# Fitting a two-helix minibinder to a Rieske domain

The target, a Rieske domain-containing protein from Flavobacteriia, offers a site made mostly of loops, where aromatic rings and prolines lie among polar side chains and exposed backbone. A binder must cover the nonpolar patches without leaving buried polar groups unpaired. All structures and binding outcomes here are computer predictions, not measurements.

Target sequence: MRKAFIISVLFIALSCASDDDARNNPFLVNLAFQVELNTNLPQYGALNFPGNFVVVNSGGLRGFVIYHPGNSQYFAYELSDPNHSPNECSKMTVSGITASCPCTDDNNEYSIFNGQPTQGGGQYGLKAYRVERSGNIIRVFN

Starting 63-residue binder: DVEALERRLMELHQEYVRLQRRLRRAERRGASPEVIRRLRRQMRIVEKLHEIVKTELREAMAQ

Computed backbone of the complex, before any changes:
Amino acid sequence: MRKAFIISVLFIALSCASDDDARNNPFLVNLAFQVELNTNLPQYGALNFPGNFVVVNSGGLRGFVIYHPGNSQYFAYELSDPNHSPNECSKMTVSGITASCPCTDDNNEYSIFNGQPTQGGGQYGLKAYRVERSGNIIRVFN
Amino acid sequence: DVEALERRLMELHQEYVRLQRRLRRAERRGASPEVIRRLRRQMRIVEKLHEIVKTELREAMAQ
């Protein structure tokens, strides 16, 4: 009997980012915050449907994107480009599954599926925030 | 059905992540431009399928 399925499950478990990695980013400070998202409201209702995201322009350093991949899971990522000292162009925009830095002197892009770079050569992934859901309220915090 | 579509959506999410890891390894090893382009094309295909399944799931949940 081959154990290939056990190896695949182990890799999935090891892919979770740790808070220690997020703390080592030299460009972005850690700021404590908490934001509550009421999913009964029109602006947050998309989070009740798997595969959707919402951009929230408050909380964190410059807002965050929150993504619902399915299975009652949520990922939240800071919109400040993690490979940029903050400036007037380095707040990312989200389209499809990609967060992109608008700065013309780089082409940094990241997947919101796991916060990792897909273009631009930067070494840091997106700064992740904690997410907990209770009933219709999603709490995003650091 | 809704459960099958959500499973399919999560499978496509995981396949994208696996391809992204392969792309990062290929870049670190200095793989040829042809290998890099093939991996990026496969990622775009998986992304498109994910969008299709997301739309189908949204429609199925509205029934």

Each candidate makes one change to the reference, the best design so far.

## Candidate 1: p.Thr55Ile

Problem: Which way does predicted binding move with p.Thr55Ile?

Solution: Upward, and this becomes the reference. Neither side chain at this helix 2 position steadily touches the target, so direct contacts do not explain the gain. Elsewhere, binder Arg24 meets target Pro117, while binder Lys54 loses its hydrogen bond to target Gly51.

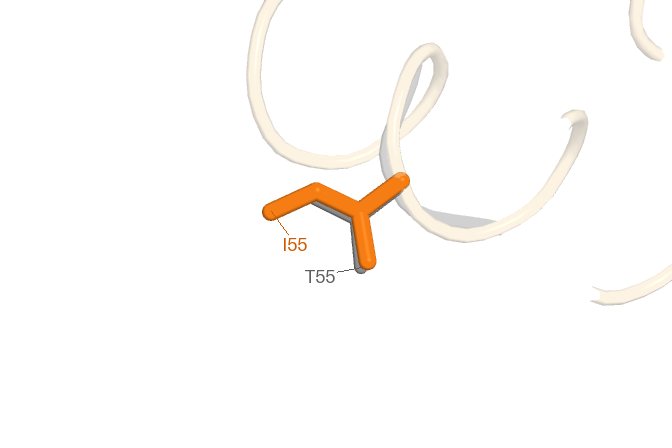
The p.Thr55Ile site has no target residue near enough to draw; close-ups show old side chains gray, new ones orange and target residues blue. The close-ups each come from a single predicted structure, whose polar contacts are dashed; the description keeps to bonds found in a majority of the models.

## Candidate 2: p.Tyr16Ile

Problem: Could p.Tyr16Ile weaken the interaction?

Solution: Yes, it is predicted to. On helix 1, tyrosine rests against target Ile97 and Phe113, whereas isoleucine finds no steady partner. The binder shifts, losing contacts with target Asn114 and Pro117, which suggests the ring helps seat it.

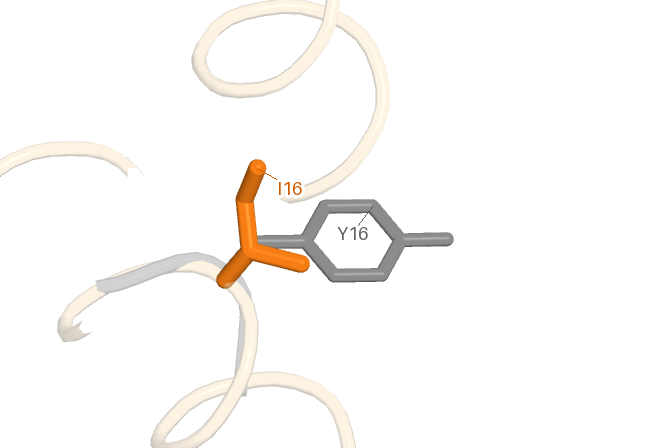
The p.Tyr16Ile site, with the old binder laid onto the new pose and no target residue near enough to draw.

## Candidate 3: p.Met10Leu

Problem: Is p.Met10Leu enhancing, neutral or detrimental for predicted affinity?

Solution: Detrimental. Methionine on helix 1 lies against target Pro69 and Gly70. With leucine the binder cannot be placed reliably, so any explanation is tentative; a flexible, unbranched chain may follow this loop better.

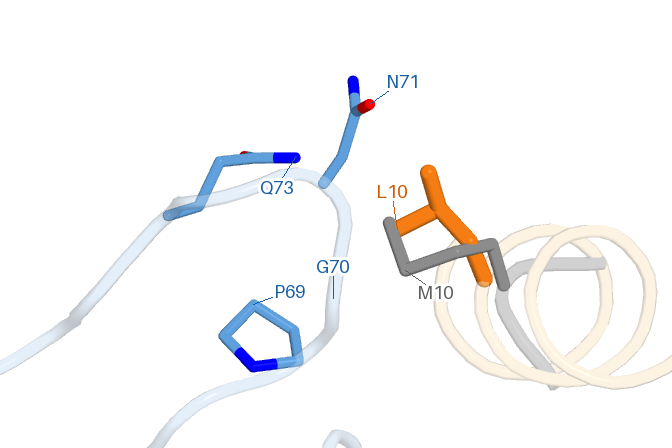
The p.Met10Leu site with target Pro69, Gly70, Asn71 and Gln73.

## Candidate 4: p.Gln20Val

Problem: Put plainly, does p.Gln20Val help or harm binding?

Solution: It is predicted to help greatly, and becomes the reference. Glutamine on helix 1 hydrogen-bonds to target Asn114 and the backbone of Gln116 and Pro117. Valine keeps only the packing against target Thr118. Those bonds may not have repaid the cost of stripping water from glutamine.

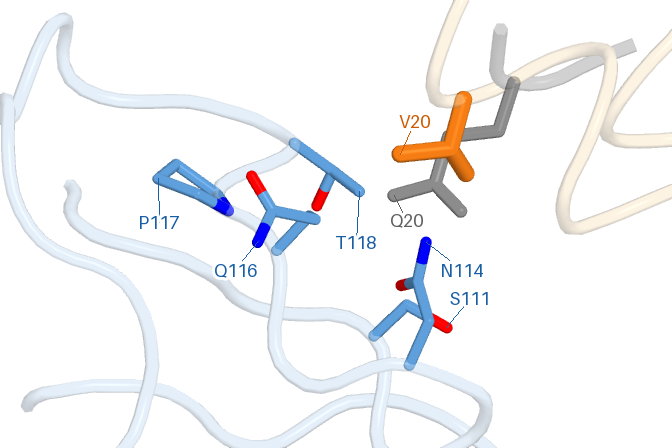
The p.Gln20Val site with target Asn114, Gln116, Pro117 and Thr118.

## Candidate 5: p.His13Arg

Problem: Does p.His13Arg do anything to binding?

Solution: Not really, in the model, so the reference stays. Histidine on helix 1 touches target Phe113. Arginine also reaches Tyr67 and Pro69 and hydrogen-bonds to the Phe113 backbone, but partly burying its charge may cancel that benefit.

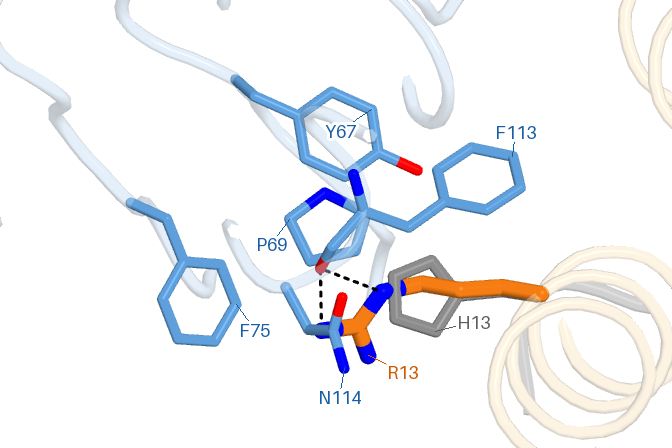
The p.His13Arg site with target Tyr67, Pro69, Phe75 and Phe113.

## Candidate 6: p.Lys54His

Problem: What is the verdict on p.Lys54His: tighter, looser or the same?

Solution: Much looser, as predicted. Lysine on helix 2 lies against target Gly51; histidine leaves the binder's placement uncertain. A rigid ring may fit poorly so near the target backbone, though no dependable structure confirms this.

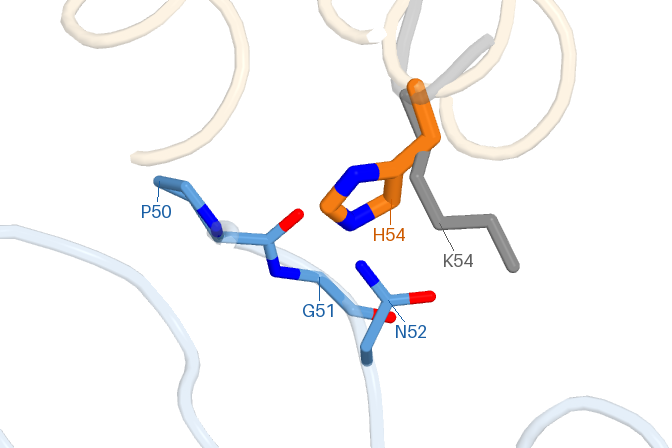
The p.Lys54His variant laid onto the earlier pose, with target Pro50, Gly51 and Asn52.

## Candidate 7: p.Arg58Tyr

Problem: In which direction does p.Arg58Tyr move binding?

Solution: Nowhere; the prediction stays about flat, and arginine remains. Both side chains reach from helix 2 to target Phe49, suggesting that either flat group can cover its ring.

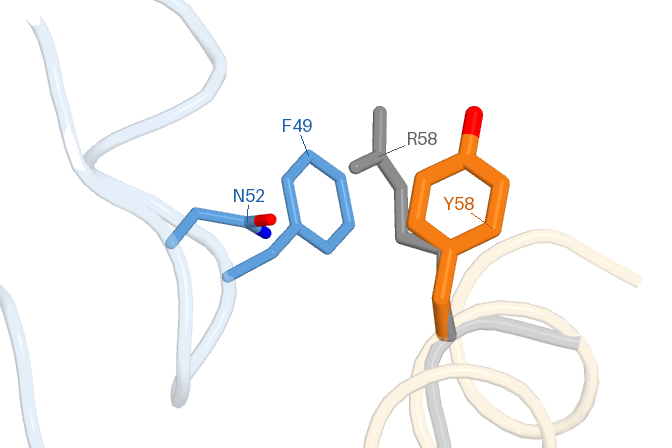
The p.Arg58Tyr site with target Phe49 and Asn52.

## Candidate 8: p.Arg40His

Problem: Might p.Arg40His weaken the interaction?

Solution: Unlikely; predicted binding stays similar, and arginine remains. Its hydrogen bond from helix 2 to the target Thr118 backbone gives way to a glancing histidine contact. Binder Glu6 also loses contacts, but new packing, including binder Met43 on Thr118, may compensate.

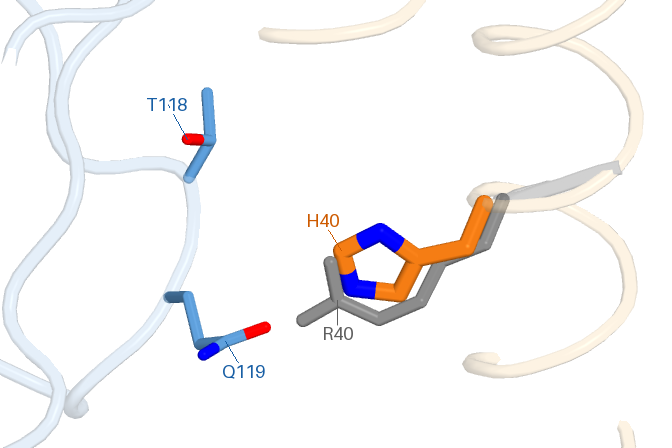
The p.Arg40His site with target Thr118 and Gln119.

## Candidate 9: p.Met61Val

Problem: Should p.Met61Val be classed as enhancing, neutral or detrimental?

Solution: Detrimental to predicted affinity. Near the end of helix 2, methionine covers target Phe49 and Pro50. Valine only grazes Phe49, and binder Glu6 lets go of target Pro50 and Asn71. Despite gains elsewhere, this patch seems to need the longer chain.

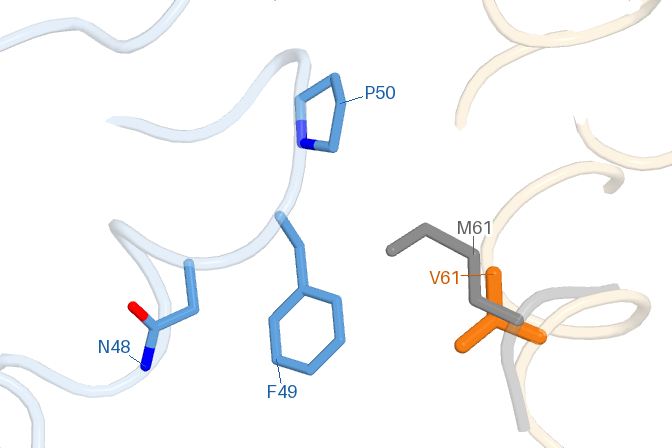
The p.Met61Val site with target Asn48, Phe49 and Pro50.

## Candidate 10: p.His13Gln

Problem: Does p.His13Gln help or harm binding?

Solution: It helps greatly in the model, and becomes the reference. Glutamine keeps histidine's contact with target Phe113, packs against Tyr67 and Pro69, and hydrogen-bonds to Tyr67 and the Pro69 backbone. Binder His50 now bonds to Tyr67 too. A neutral amide, both donor and acceptor, plausibly satisfies these polar groups without the burden of arginine's charge.

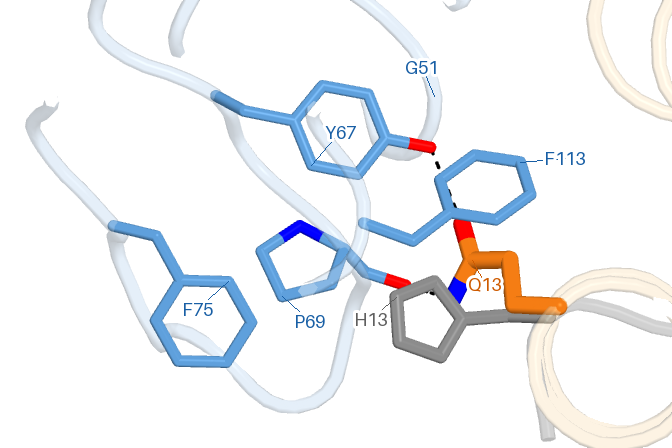
The p.His13Gln site with target Tyr67, Pro69, Phe75 and Phe113.

## Candidate 11: p.Arg24Lys

Problem: Does p.Arg24Lys affect binding at all?

Solution: Hardly, by prediction, so arginine stays. In the current reference it hydrogen-bonds from helix 1 to the target Gly120 backbone, while lysine only brushes Pro117 and Gly120. That bond appears dispensable.

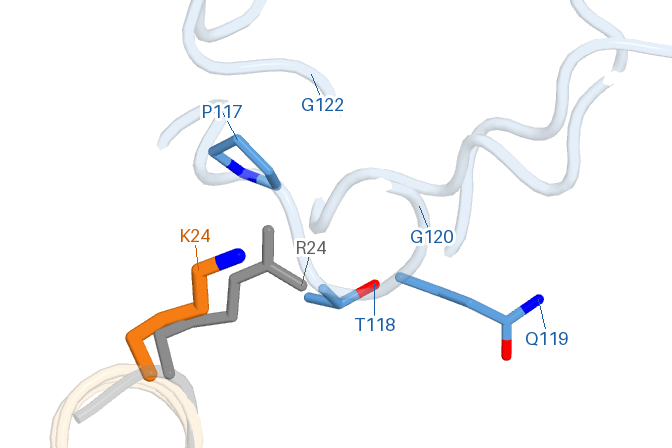
The p.Arg24Lys site with target Pro117, Thr118, Gly120 and Gly122.

## Candidate 12: p.Val17Ser

Problem: Is binding tighter, looser or the same with p.Val17Ser?

Solution: About the same, as computed, and valine stays. On helix 1 it packs against target Asn114, and its backbone hydrogen-bonds to target Gln116. Serine instead hydrogen-bonds to Asn114, apparently an even trade.

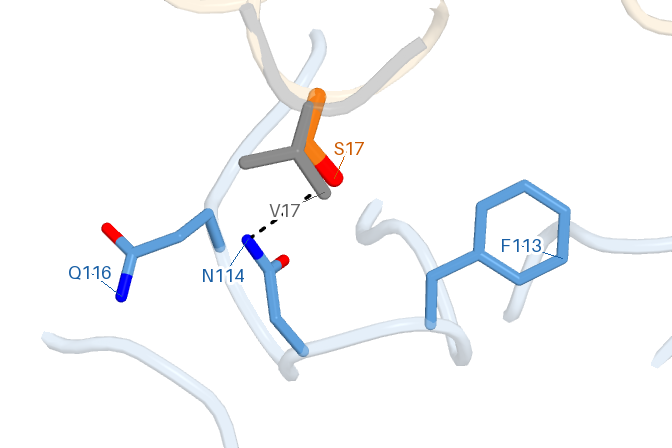
The p.Val17Ser site with target Phe113, Asn114 and Gln116.

## Candidate 13: p.Leu57Thr

Problem: Where does p.Leu57Thr take predicted binding?

Solution: It stays roughly level, and leucine is kept. Both side chains meet target Pro50 from helix 2, so threonine's smaller nonpolar surface seems sufficient.

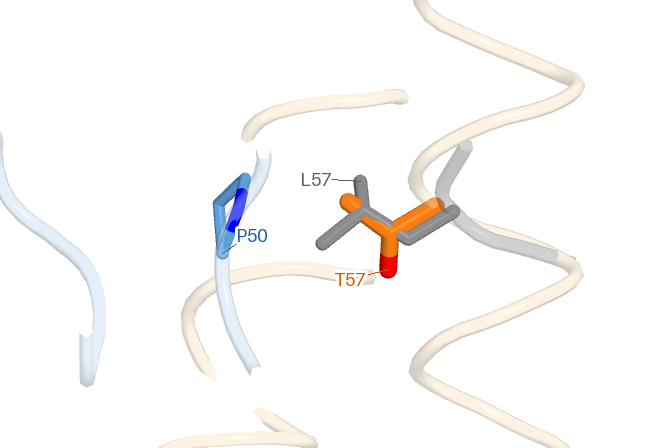
The p.Leu57Thr site with target Pro50.

## Candidate 14: p.Tyr16Met

Problem: Could p.Tyr16Met weaken the interaction?

Solution: Yes, the predicted loss is large. Methionine still touches target Ile97 and Phe113, so the contacts alone do not explain it. Taken with the isoleucine result, this suggests a need for tyrosine's broad, rigid ring, or perhaps its hydroxyl.

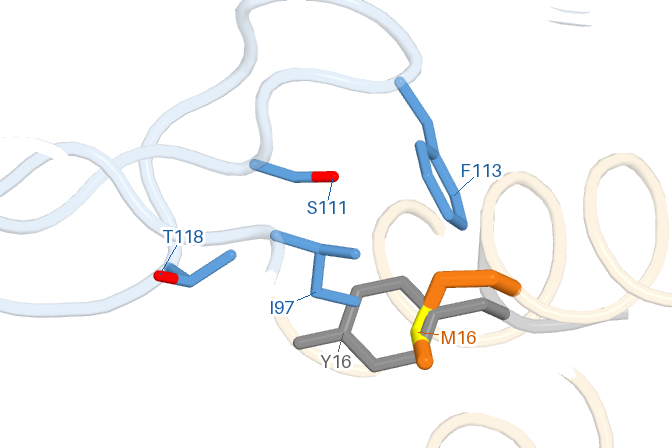
The p.Tyr16Met site with target Ile97, Ser111, Phe113 and Thr118.

## Candidate 15: p.Gln13Trp

Problem: Is the effect of p.Gln13Trp enhancing, neutral or detrimental?

Solution: Detrimental, according to the model. Tryptophan keeps glutamine's packing partners, adds target Phe75 and bonds to the Phe113 backbone, but loses the hydrogen bonds to Tyr67 and Pro69. Arginine also lacks those, so they seem to matter more than added surface.

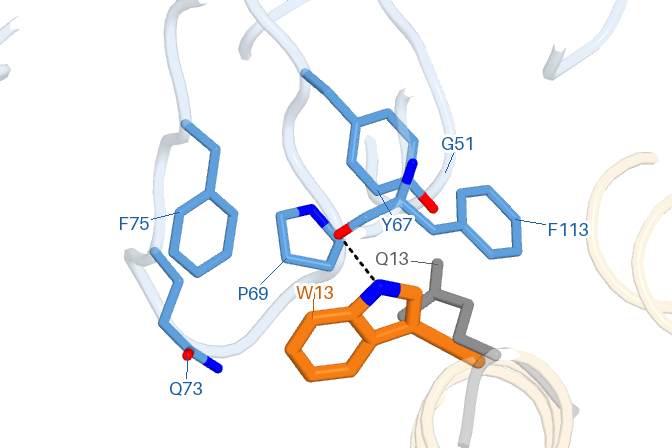
The p.Gln13Trp site with target Tyr67, Pro69, Phe75 and Phe113.

## Candidate 16: p.Arg21Thr

Problem: In plain terms, does p.Arg21Thr help or harm?

Solution: Neither, really; predicted binding is similar, and arginine stays. Both side chains merely skim target Gln116 from helix 1, probably leaving little to gain or lose.

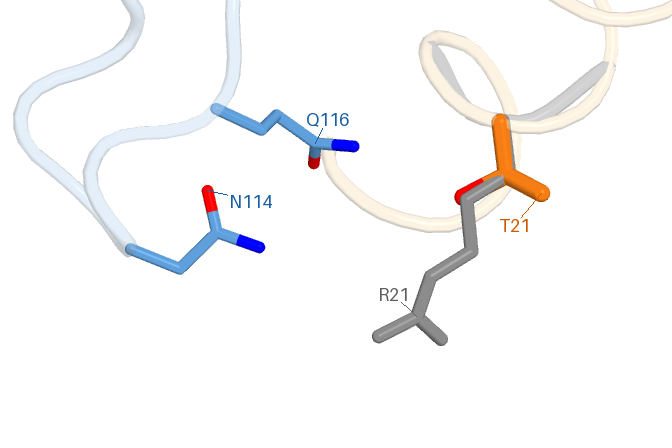
The p.Arg21Thr site with target Asn114 and Gln116.

## What this target wants

The best design is candidate 10, carrying p.His13Gln, p.Gln20Val and p.Thr55Ile. It has a confidently modelled interface and far better predicted binding than the start.

Final sequence: DVEALERRLMELQQEYVRLVRRLRRAERRGASPEVIRRLRRQMRIVEKLHEIVKIELREAMAQ

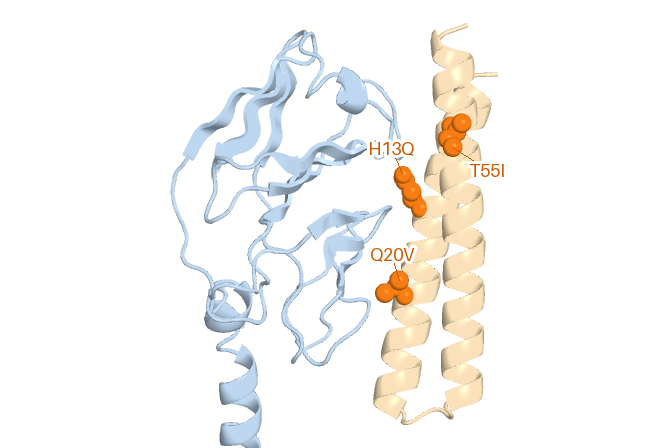
The whole final complex, with the target pale blue, the binder pale orange and side chains that differ from the start as orange spheres.

On binder helix 1, the predictions favor a neutral amide at 13 to pair with target Tyr67 and the Pro69 backbone, tyrosine at 16 against target Ile97 and Phe113, and compact, nonpolar valine at 20 beside target Thr118. They also favor long, flexible side chains: binder Met10 by target Gly70, Lys54 by Gly51, and Met61 over Phe49 and Pro50. Binder Ile55 is preferred for reasons that remain unclear, while positions 17, 21, 24, 40, 57 and 58 each tolerate the alternative tried.

The predictions argue against aliphatic replacements at 16, bulky tryptophan at 13, branching at 10, a ring at 54 and shortening at 61. Extra contacts are not enough in themselves: hydrogen bonds appear to pay at binder position 13, yet position 20 does better without them.